The starting design is a 76-residue helical minibinder that lies against a helical face of its target, a bacterial regulator of the slr1659 superfamily. Every effect on binding described here, like every structure, comes from a predictive model and not from an experiment.

Target sequence: MEIKTNEFQAWSVGTEIHLEGAMRLAGSDAYAPIYALMIDVLNKAKSSVTMNLSNLEYLNSSGINMIAKFTIEVRKRESLHLTIKGSDQIPWQNKSLRNLKKLLPELDLLIQ

Starting binder sequence: MKKITREQLEAIVEKWLDNGIVKEEDIPKALEILENALDNVEGFDPDNEKDIDLHALVEFLVDQAKNQYEDWKEAQ

Predicted complex (target, then binder):
């Protein structure tokens, strides 16, 4: 599955979710197709999901809300493991991604 | 479902003021940042302790807003 615009791209391969570019969508309804892509991966996964954010240069507050909701859904499944790959060169990611461990203590963060 | 009320936002910023996180002159900006961070939250009742997922989401988003205020203040 793939969603692509001039500003961003979202796609999945197996149990890996990729979000890249700059996501500035207005409100949760605009993010719904991207959230649906992520949930589809989660529903099909047997043991683990990886979310690669290492090229997601910008994410607005509605997008951060989407990531948080997804993380809570992973927690609710109890049988799944989540890895998030990020970049320490991308300003929003250092604080925001580390805060996700408050929602899911078992989260593996690979911020490089 | 009801959105986060203005009164709920003001209560959070009042705690930030009391704890020295926000300066009094920046209260309008802190409210703006917090309102934007919580704009997509619906049905939050601080007295409903059984909705642990919604409480966890709100706590996370409040922390995000706090970080955004601090980044904004540092850039001033």
């Amino acid at each position: 599955m793939e969603i692509k615009t001039n500003e961003f791209q979202a796609w999945s391969v197996g149990t890996e979710i990729h979000l890249e570019g700059a996501m500035r969508l207005a409100g949760s309804d605009a993010y719904a197709p991207i959230y649906a892509l992520m949930i589809d991966v989660l529903n099909k996964a047997k043991s683990s999901v990886t979310m690669n954010l290492s090229n997601l240069e910008y994410l607005n507050s509605s997008g951060i809300n989407m990531i948080a909701k997804f993380t809570i859904e992973v927690r609710k499944r109890e049988s799944l493991h989540l890895t998030i790959k990020g970049s320490d060169q991308i300003p929003w990611q250092n604080k925001s991604l580390r805060n996700l461990k408050k929602l899911l203590p078992e989260l593996d963060l690979l911020i490089q | 479902m009801k959105k986060i009320t203005r009164e709920q936002l003001e209560a959070i910023v009042e705690k930030w003021l009391d704890n020295g996180i926000v300066k009094e002159e920046d209260i309008p900006k802190a409210l703006e940042i917090l309102e934007n961070a919580l704009d997509n939250v619906e049905g939050f009742d601080p007295d409903n302790e059984k909705d642990i997922d919604l409480h966890a989401l709100v706590e996370f988003l409040v922390d995000q807003a706090k970080n955004q205020y601090e980044d904004w203040k540092e850039a001033q």

The binder's third helix provides most of the interface. Its Phe60 sits among target Ile64, Ala68, Asn99, Leu100 and Leu103, while its Leu57 rests against target Lys69 and Ile72, and its Gln64 hydrogen-bonds to target Ser96 and Asn99. Binder Asp53 forms salt bridges with target Arg75 and Lys76, Asp63 with target Lys102, and Asp71 with target Lys95. From the second helix and the following loop, binder Asn36 hydrogen-bonds to target Ser61, and Asn40 to target Ser28 and Ser62.

Each mutant is a variant of the binder, built on and compared with the current lead, the best design up to that point.

## Asn67Phe

Asn67Phe is predicted to strengthen binding. In the third helix, the asparagine lies against target Lys95, whereas the phenylalanine reaches both Lys95 and Asn99. The broad ring probably covers more surface, including the lysine's hydrocarbon stem, outweighing the loss of binder Gln64's hydrogen bond to target Asn99. This mutant becomes the current lead.

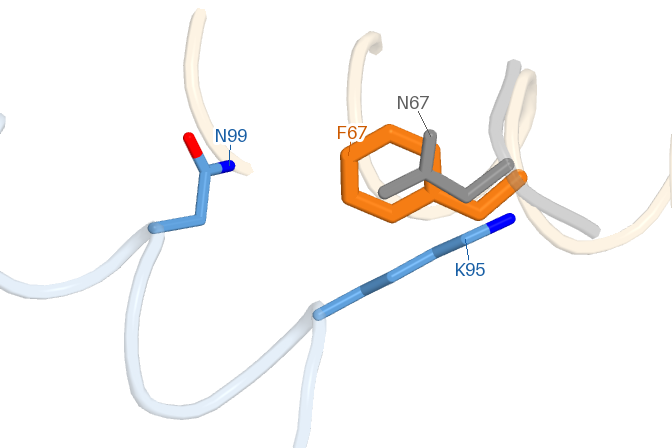
Asn67Phe beside target Lys95 and Asn99, with the old side chain gray, the new one orange and target residues blue. In every panel, a dashed line is a polar contact in that particular model; the text goes by what most predictions agree on, which may be fewer bonds.

## Ala37Gly+Glu59Arg

With Ala37Gly+Glu59Arg, predicted affinity falls sharply. Ala37, in the second helix, only grazes target Ser61, and Glu59, in the third, only grazes target Lys102, yet the mutant cannot be placed reliably. Glycine can loosen a helix and arginine could repel the lysine, but their effects cannot be separated here.

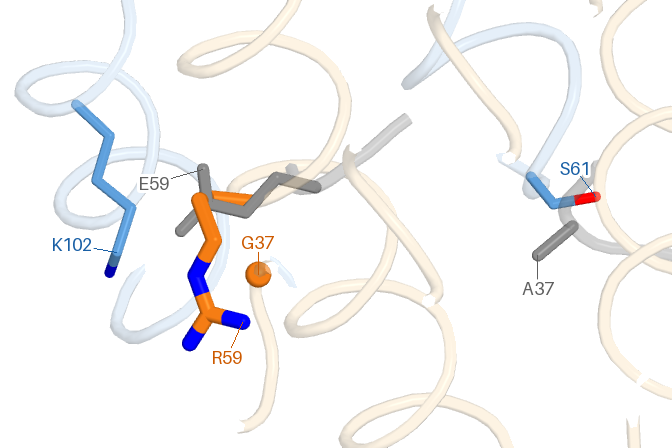
Ala37Gly+Glu59Arg with target Ser61 and Lys102.

## Phe60Lys

Phe60Lys is strongly disfavored by the calculation. The ring occupies the largely nonpolar patch around target Ile64, Leu100 and Leu103, and with lysine no dependable binding mode emerges. A flexible, charged chain is presumably a poor substitute for a flat hydrophobic surface.

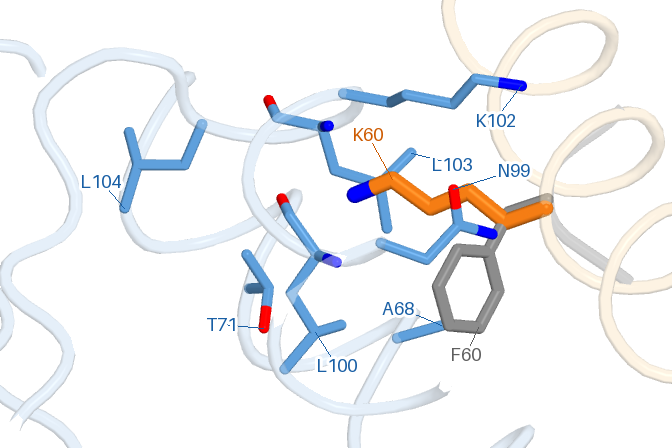
Phe60Lys, laid onto the earlier design's pose, with target Ala68, Asn99, Leu100, Leu103 and neighbors.

## Leu57Phe

The Leu57Phe mutant is predicted to bind more weakly. The ring keeps leucine's contacts with target Lys69 and Ile72 and adds Ala68, and binder Phe60 and Gln64 gain hydrogen bonds to target Asn99. However, binder Asn36 and Asn40 lose their bonds to target Ser61 and Ser28, suggesting that the extra bulk disturbs the fit elsewhere.

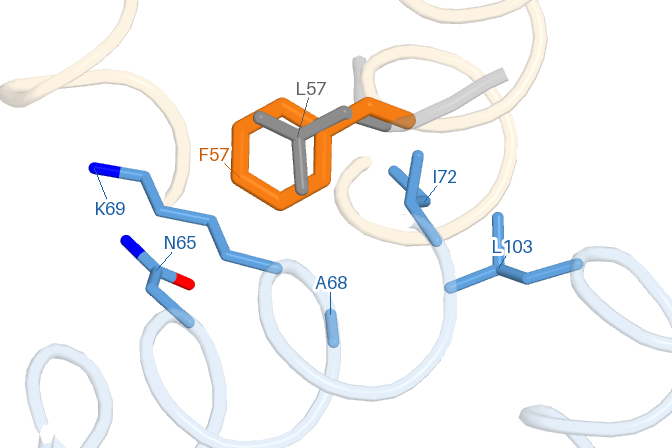
Leu57Phe with target Asn65, Ala68, Lys69, Ile72 and Leu103.

## Glu59Trp

Glu59Trp is predicted to be very harmful. The glutamate is at the fringe of target Lys102, and tryptophan finds no lasting partner. Binder Asn36 and Asn40 give up bonds to the target serines as new ones form to target Asn65 and Ser28. Losing a negative charge near the lysine may matter, though so light a contact hardly explains the size of the effect.

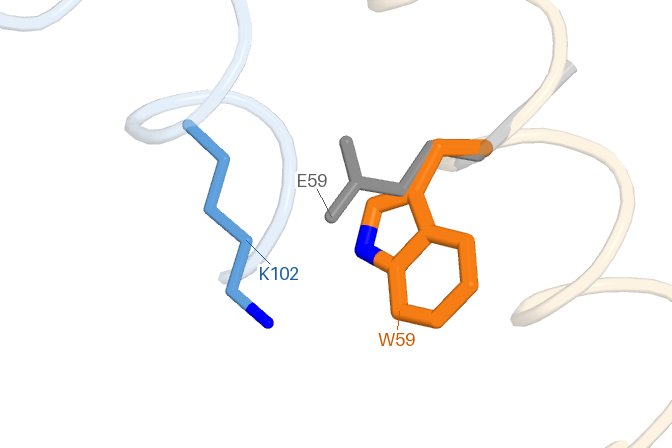
Glu59Trp with target Lys102.

## Asn36Asp

Predicted affinity drops steeply with Asn36Asp. The backbone hydrogen bond from this second-helix position to target Ser61 disappears, leaving aspartate just brushing Ser61 and Ser62. Binder Asn40 also loses bonds to target Ser62 and the Ser28 backbone. Because the shape scarcely changes, the new charge is the likely cause.

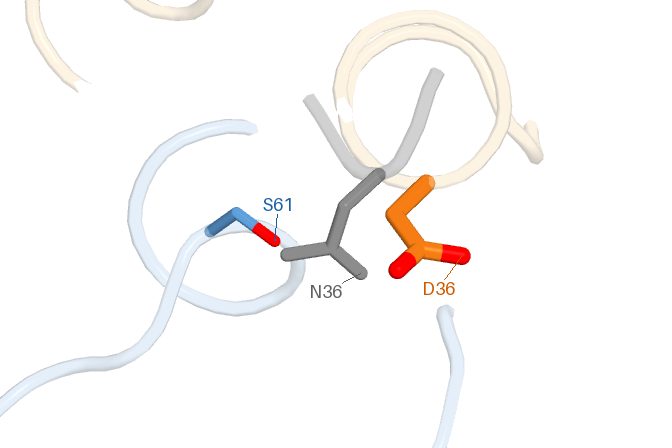
Asn36Asp with target Ser61.

## Phe60Leu

Phe60Leu is predicted to weaken binding greatly. Leucine preserves the hydrophobic character, but the ring's contacts around target Ala68, Leu100 and Leu103 give way to an uncertain placement. The patch appears to need the size and shape of phenylalanine as well as its greasiness.

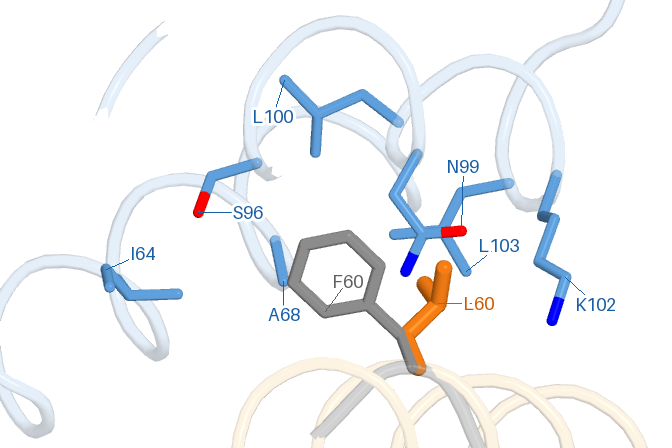
Phe60Leu, laid onto the earlier design's pose, with target Ile64, Ala68, Leu100, Leu103 and neighbors.

## Ala37Lys

The calculation disfavors Ala37Lys. Lysine turns alanine's faint contact with target Ser61 into a hydrogen bond, but binder Asn36 loses its backbone bond to that serine and Asn40 its bonds to target Ser28. Accommodating the long chain seems to cost more than its new bond returns.

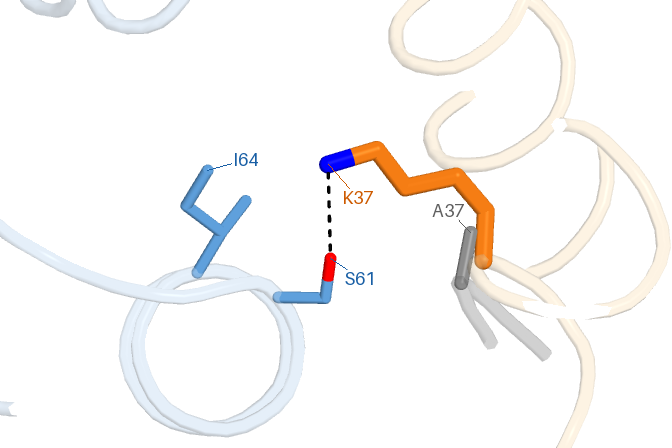
Ala37Lys with target Ser61 and Ile64.

## Gln64Arg

Gln64Arg is predicted to bind far more weakly. The binder's glutamine nestles against target Ile64 and hydrogen-bonds to target Ser96, while the arginine mutant has no well-defined position. Arginine may be too long for the space, and its charge unwelcome on a lysine-rich face.

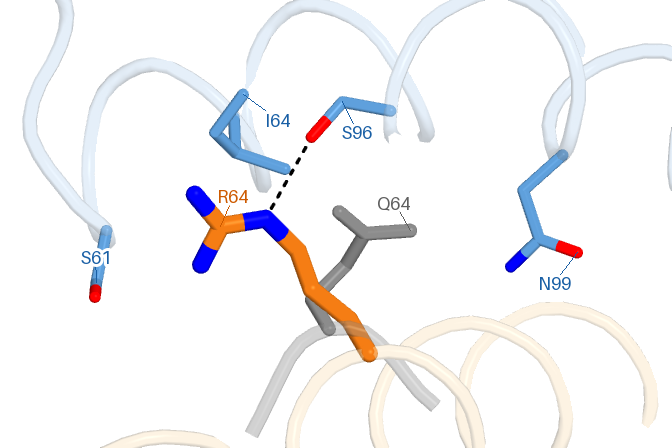
Gln64Arg with target Ser61, Ile64, Ser96 and Asn99.

## Asp63Leu

Predicted affinity falls with Asp63Leu. In the current lead, this third-helix aspartate hydrogen-bonds to target Asn99 and pairs with Lys102. Leucine can do neither and merely skims them, which probably accounts for the decline. The distant loop also rearranges, with binder Asp39 replacing Asn40 in bonding to the target Ser28 backbone.

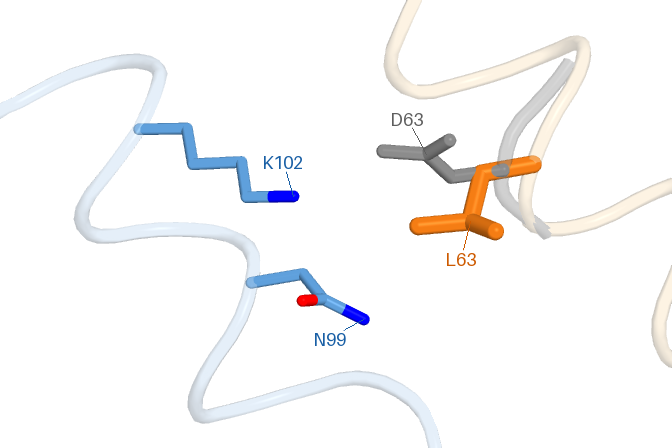
Asp63Leu with target Asn99 and Lys102.

## Leu61Ile

Leu61Ile is predicted to be harmful. Both isomers lie against target Asn65, so the direct contact explains little. Binder Gln64 regains its bond to target Asn99, but Asn36 and Asn40 lose theirs to target Ser61 and the Ser28 backbone. Isoleucine's branch close to the main chain may alter how the third helix settles.

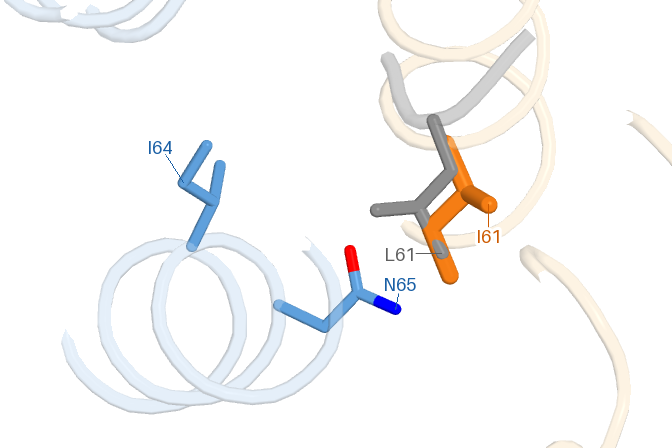
Leu61Ile with target Ile64 and Asn65.

## Phe60Ser

The Phe60Ser mutant is predicted to bind more weakly. Serine hydrogen-bonds to target Asn99 and still touches Leu103, but abandons Ile64, Ala68 and Leu100, and the binder's loop contacts rearrange. Lost nonpolar coverage again seems responsible, although the contacts do not show why serine suffers less than leucine.

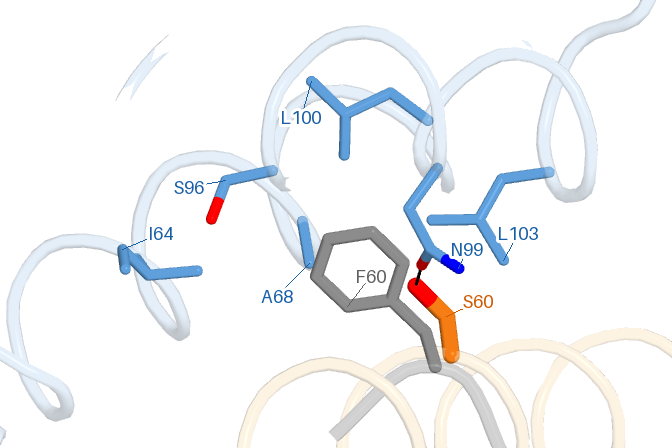
Phe60Ser with target Ile64, Ala68, Ser96, Asn99, Leu100 and Leu103.

## Asp63Lys

Asp63Lys is predicted to weaken binding. The lysine leans on target Asn99 without the former hydrogen bond, and puts a positive charge beside target Lys102 where a salt bridge stood. Since uncharged leucine is also disfavored, the missing aspartate interactions may matter more than the added repulsion.

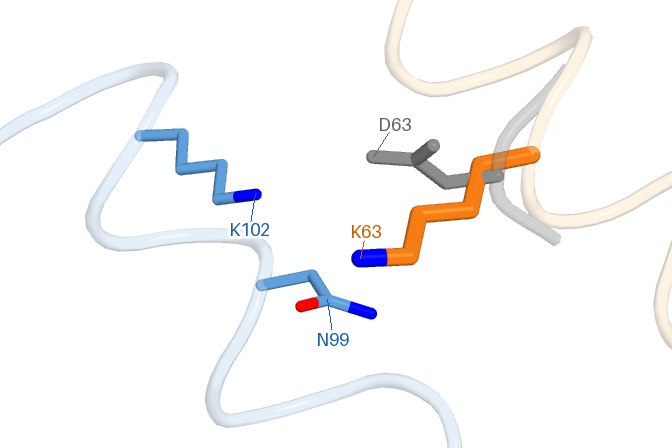
Asp63Lys with target Asn99 and Lys102.

## Asn36Leu+Ala56Leu

Predicted affinity rises with Asn36Leu+Ala56Leu. Leu36 lacks the backbone bond to target Ser61 and lightly touches Gly27, Ser61 and Ser62. In the third helix, Ala56 is only just within reach of target Leu103, whereas Leu56 lies along target Arg75. Added nonpolar surface may help, but neither substitution can be credited alone.

Binder Ala37 and Asp39 also gain hydrogen bonds to target Asn65 and Ser28, while Asn40 loses bonds and Asp53 leaves target Ile72. Similar loop changes occur in disfavored mutants, so they are a poor explanation. Both substitutions enter the current lead, joining Phe67.

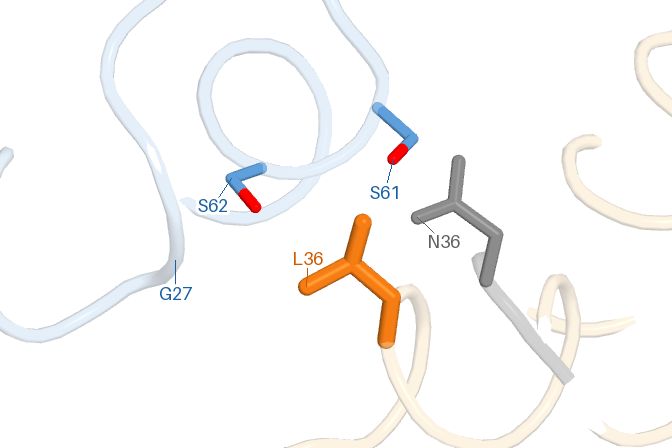
The Asn36Leu substitution with target Gly27, Ser61 and Ser62.

## Leu38Gln

Leu38Gln is heavily disfavored by the calculation. This second-helix leucine hardly meets target Asn65, yet glutamine leaves the binder's placement unresolved. The interface contacts do not account for this, and the leucine may instead support the binder's own fold.

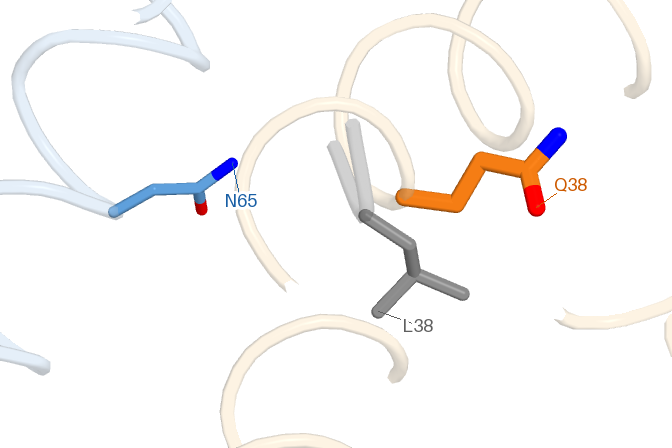
Leu38Gln with target Asn65.

## Ala37Asp+Leu57Val

Ala37Asp+Leu57Val is predicted to bind much more weakly. In the current lead, the Ala37 backbone bonds to target Asn65, and Leu57 covers target Ala68, Lys69 and Ile72. The mutant yields no trustworthy complex. Aspartate brings charge close to the target surface and valine shortens a hydrophobic contact, so either or both could be responsible.

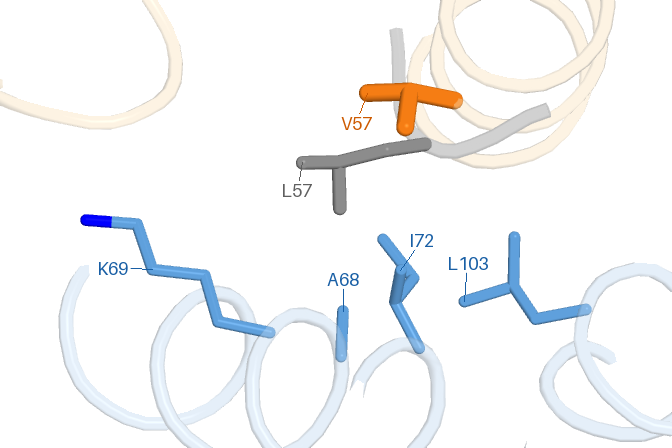
The Leu57Val substitution with target Ala68, Lys69, Ile72 and Leu103.

## Ile52Asn

Ile52Asn lowers predicted affinity. Old and new side chains alike make only glancing contact with target Arg75, but the whole binder shifts. Its Trp16 and Leu17 now engage target Asn65, while Ala37 and Asp39 lose their bonds to target Asn65 and Ser28. The isoleucine may help hold the third helix in position.

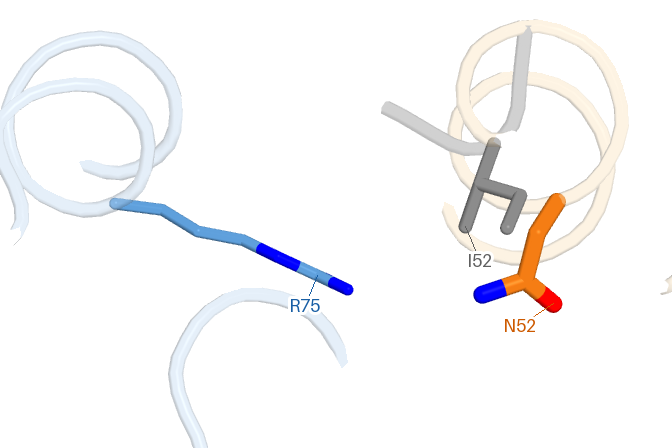
Ile52Asn with target Arg75.

## Asn40Asp

Asn40Asp is predicted to be helpful. In the current lead, this loop asparagine touches target Ser28 and Lys69 and hydrogen-bonds to Asn65. Aspartate instead bonds to target Ser62 and the Ser28 backbone, plausibly because a carboxylate readily accepts hydrogen bonds from hydroxyl and backbone NH groups.

Binder Ala37 and Asp39 lose their bonds, but Asp53 regains target Ile72 and a salt bridge to Lys76, and Asp63 bonds to target Asn99 again. The substitution is carried forward.

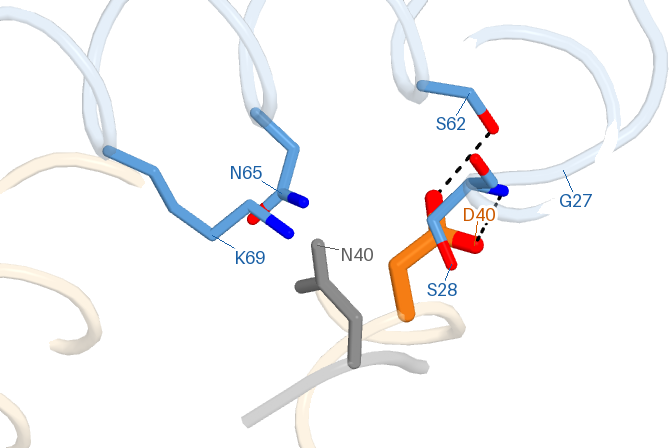
Asn40Asp with target Gly27, Ser28, Ser62, Asn65 and Lys69.

## Leu61Gly

With Leu61Gly, predicted affinity collapses. Glycine keeps none of leucine's steady contact with target Asn65. Although binder Leu56 picks up target Leu103, Asp40 loses packing with target Ser62, Asp63 its bond to target Asn99, and Glu70 a salt bridge to target Lys95. Taken with the isoleucine result, this suggests that leucine's particular shape steadies the helix against the target.

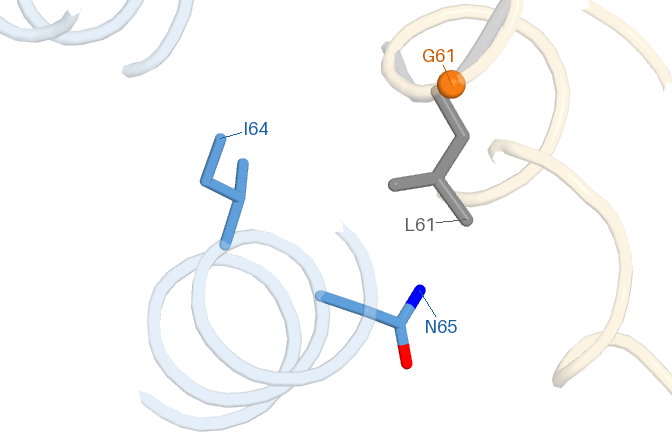
Leu61Gly with target Ile64 and Asn65.

## What the target asks of a binder

The best design overall is Asn36Leu+Asn40Asp+Ala56Leu+Asn67Phe. It is predicted to bind much more tightly than the starting design, with a confidently modelled interface.

Final binder sequence: MKKITREQLEAIVEKWLDNGIVKEEDIPKALEILELALDDVEGFDPDNEKDIDLHLLVEFLVDQAKFQYEDWKEAQ

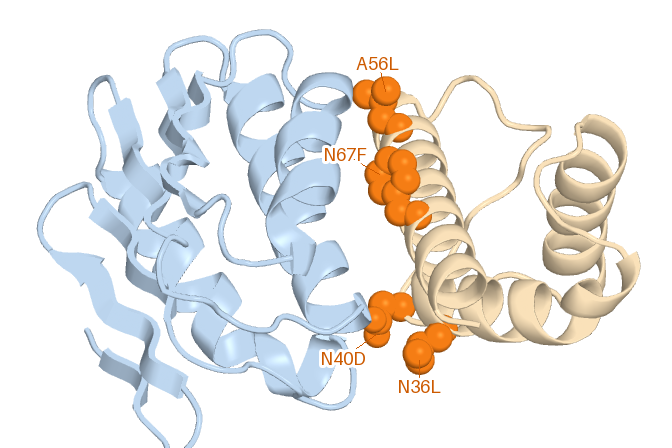
The final complex, with the target pale blue, the binder pale orange and side chains that differ from the start as orange spheres.

The predictions favor a hydrophobic center on the binder's third helix: Phe60 in the patch around target Leu100 and Leu103, Leu57 against target Lys69 and Ile72, and Leu61 against target Asn65. Binder Phe67 extends this surface over target Lys95 and Asn99, and Gln64 supplies a neutral hydrogen bond to target Ser96.

Around that center, they favor acidic side chains with specific partners: binder Asp53 for target Arg75 and Lys76, Asp63 for target Lys102, Glu70 for target Lys95, and Asp40 for target Ser28 and Ser62. Leucines at binder positions 36 and 56 are favored as a pair, and the Leu36 backbone bonds to target Ser61 in the final complex.

The calculations argue against reshaping the central hydrophobic residues, against positive charge at binder positions 37, 60, 63 or 64, and against aspartate at 36. They also favor keeping binder Leu38, Ile52 and Glu59, whose light contacts with the target understate the predicted cost of the replacements tried.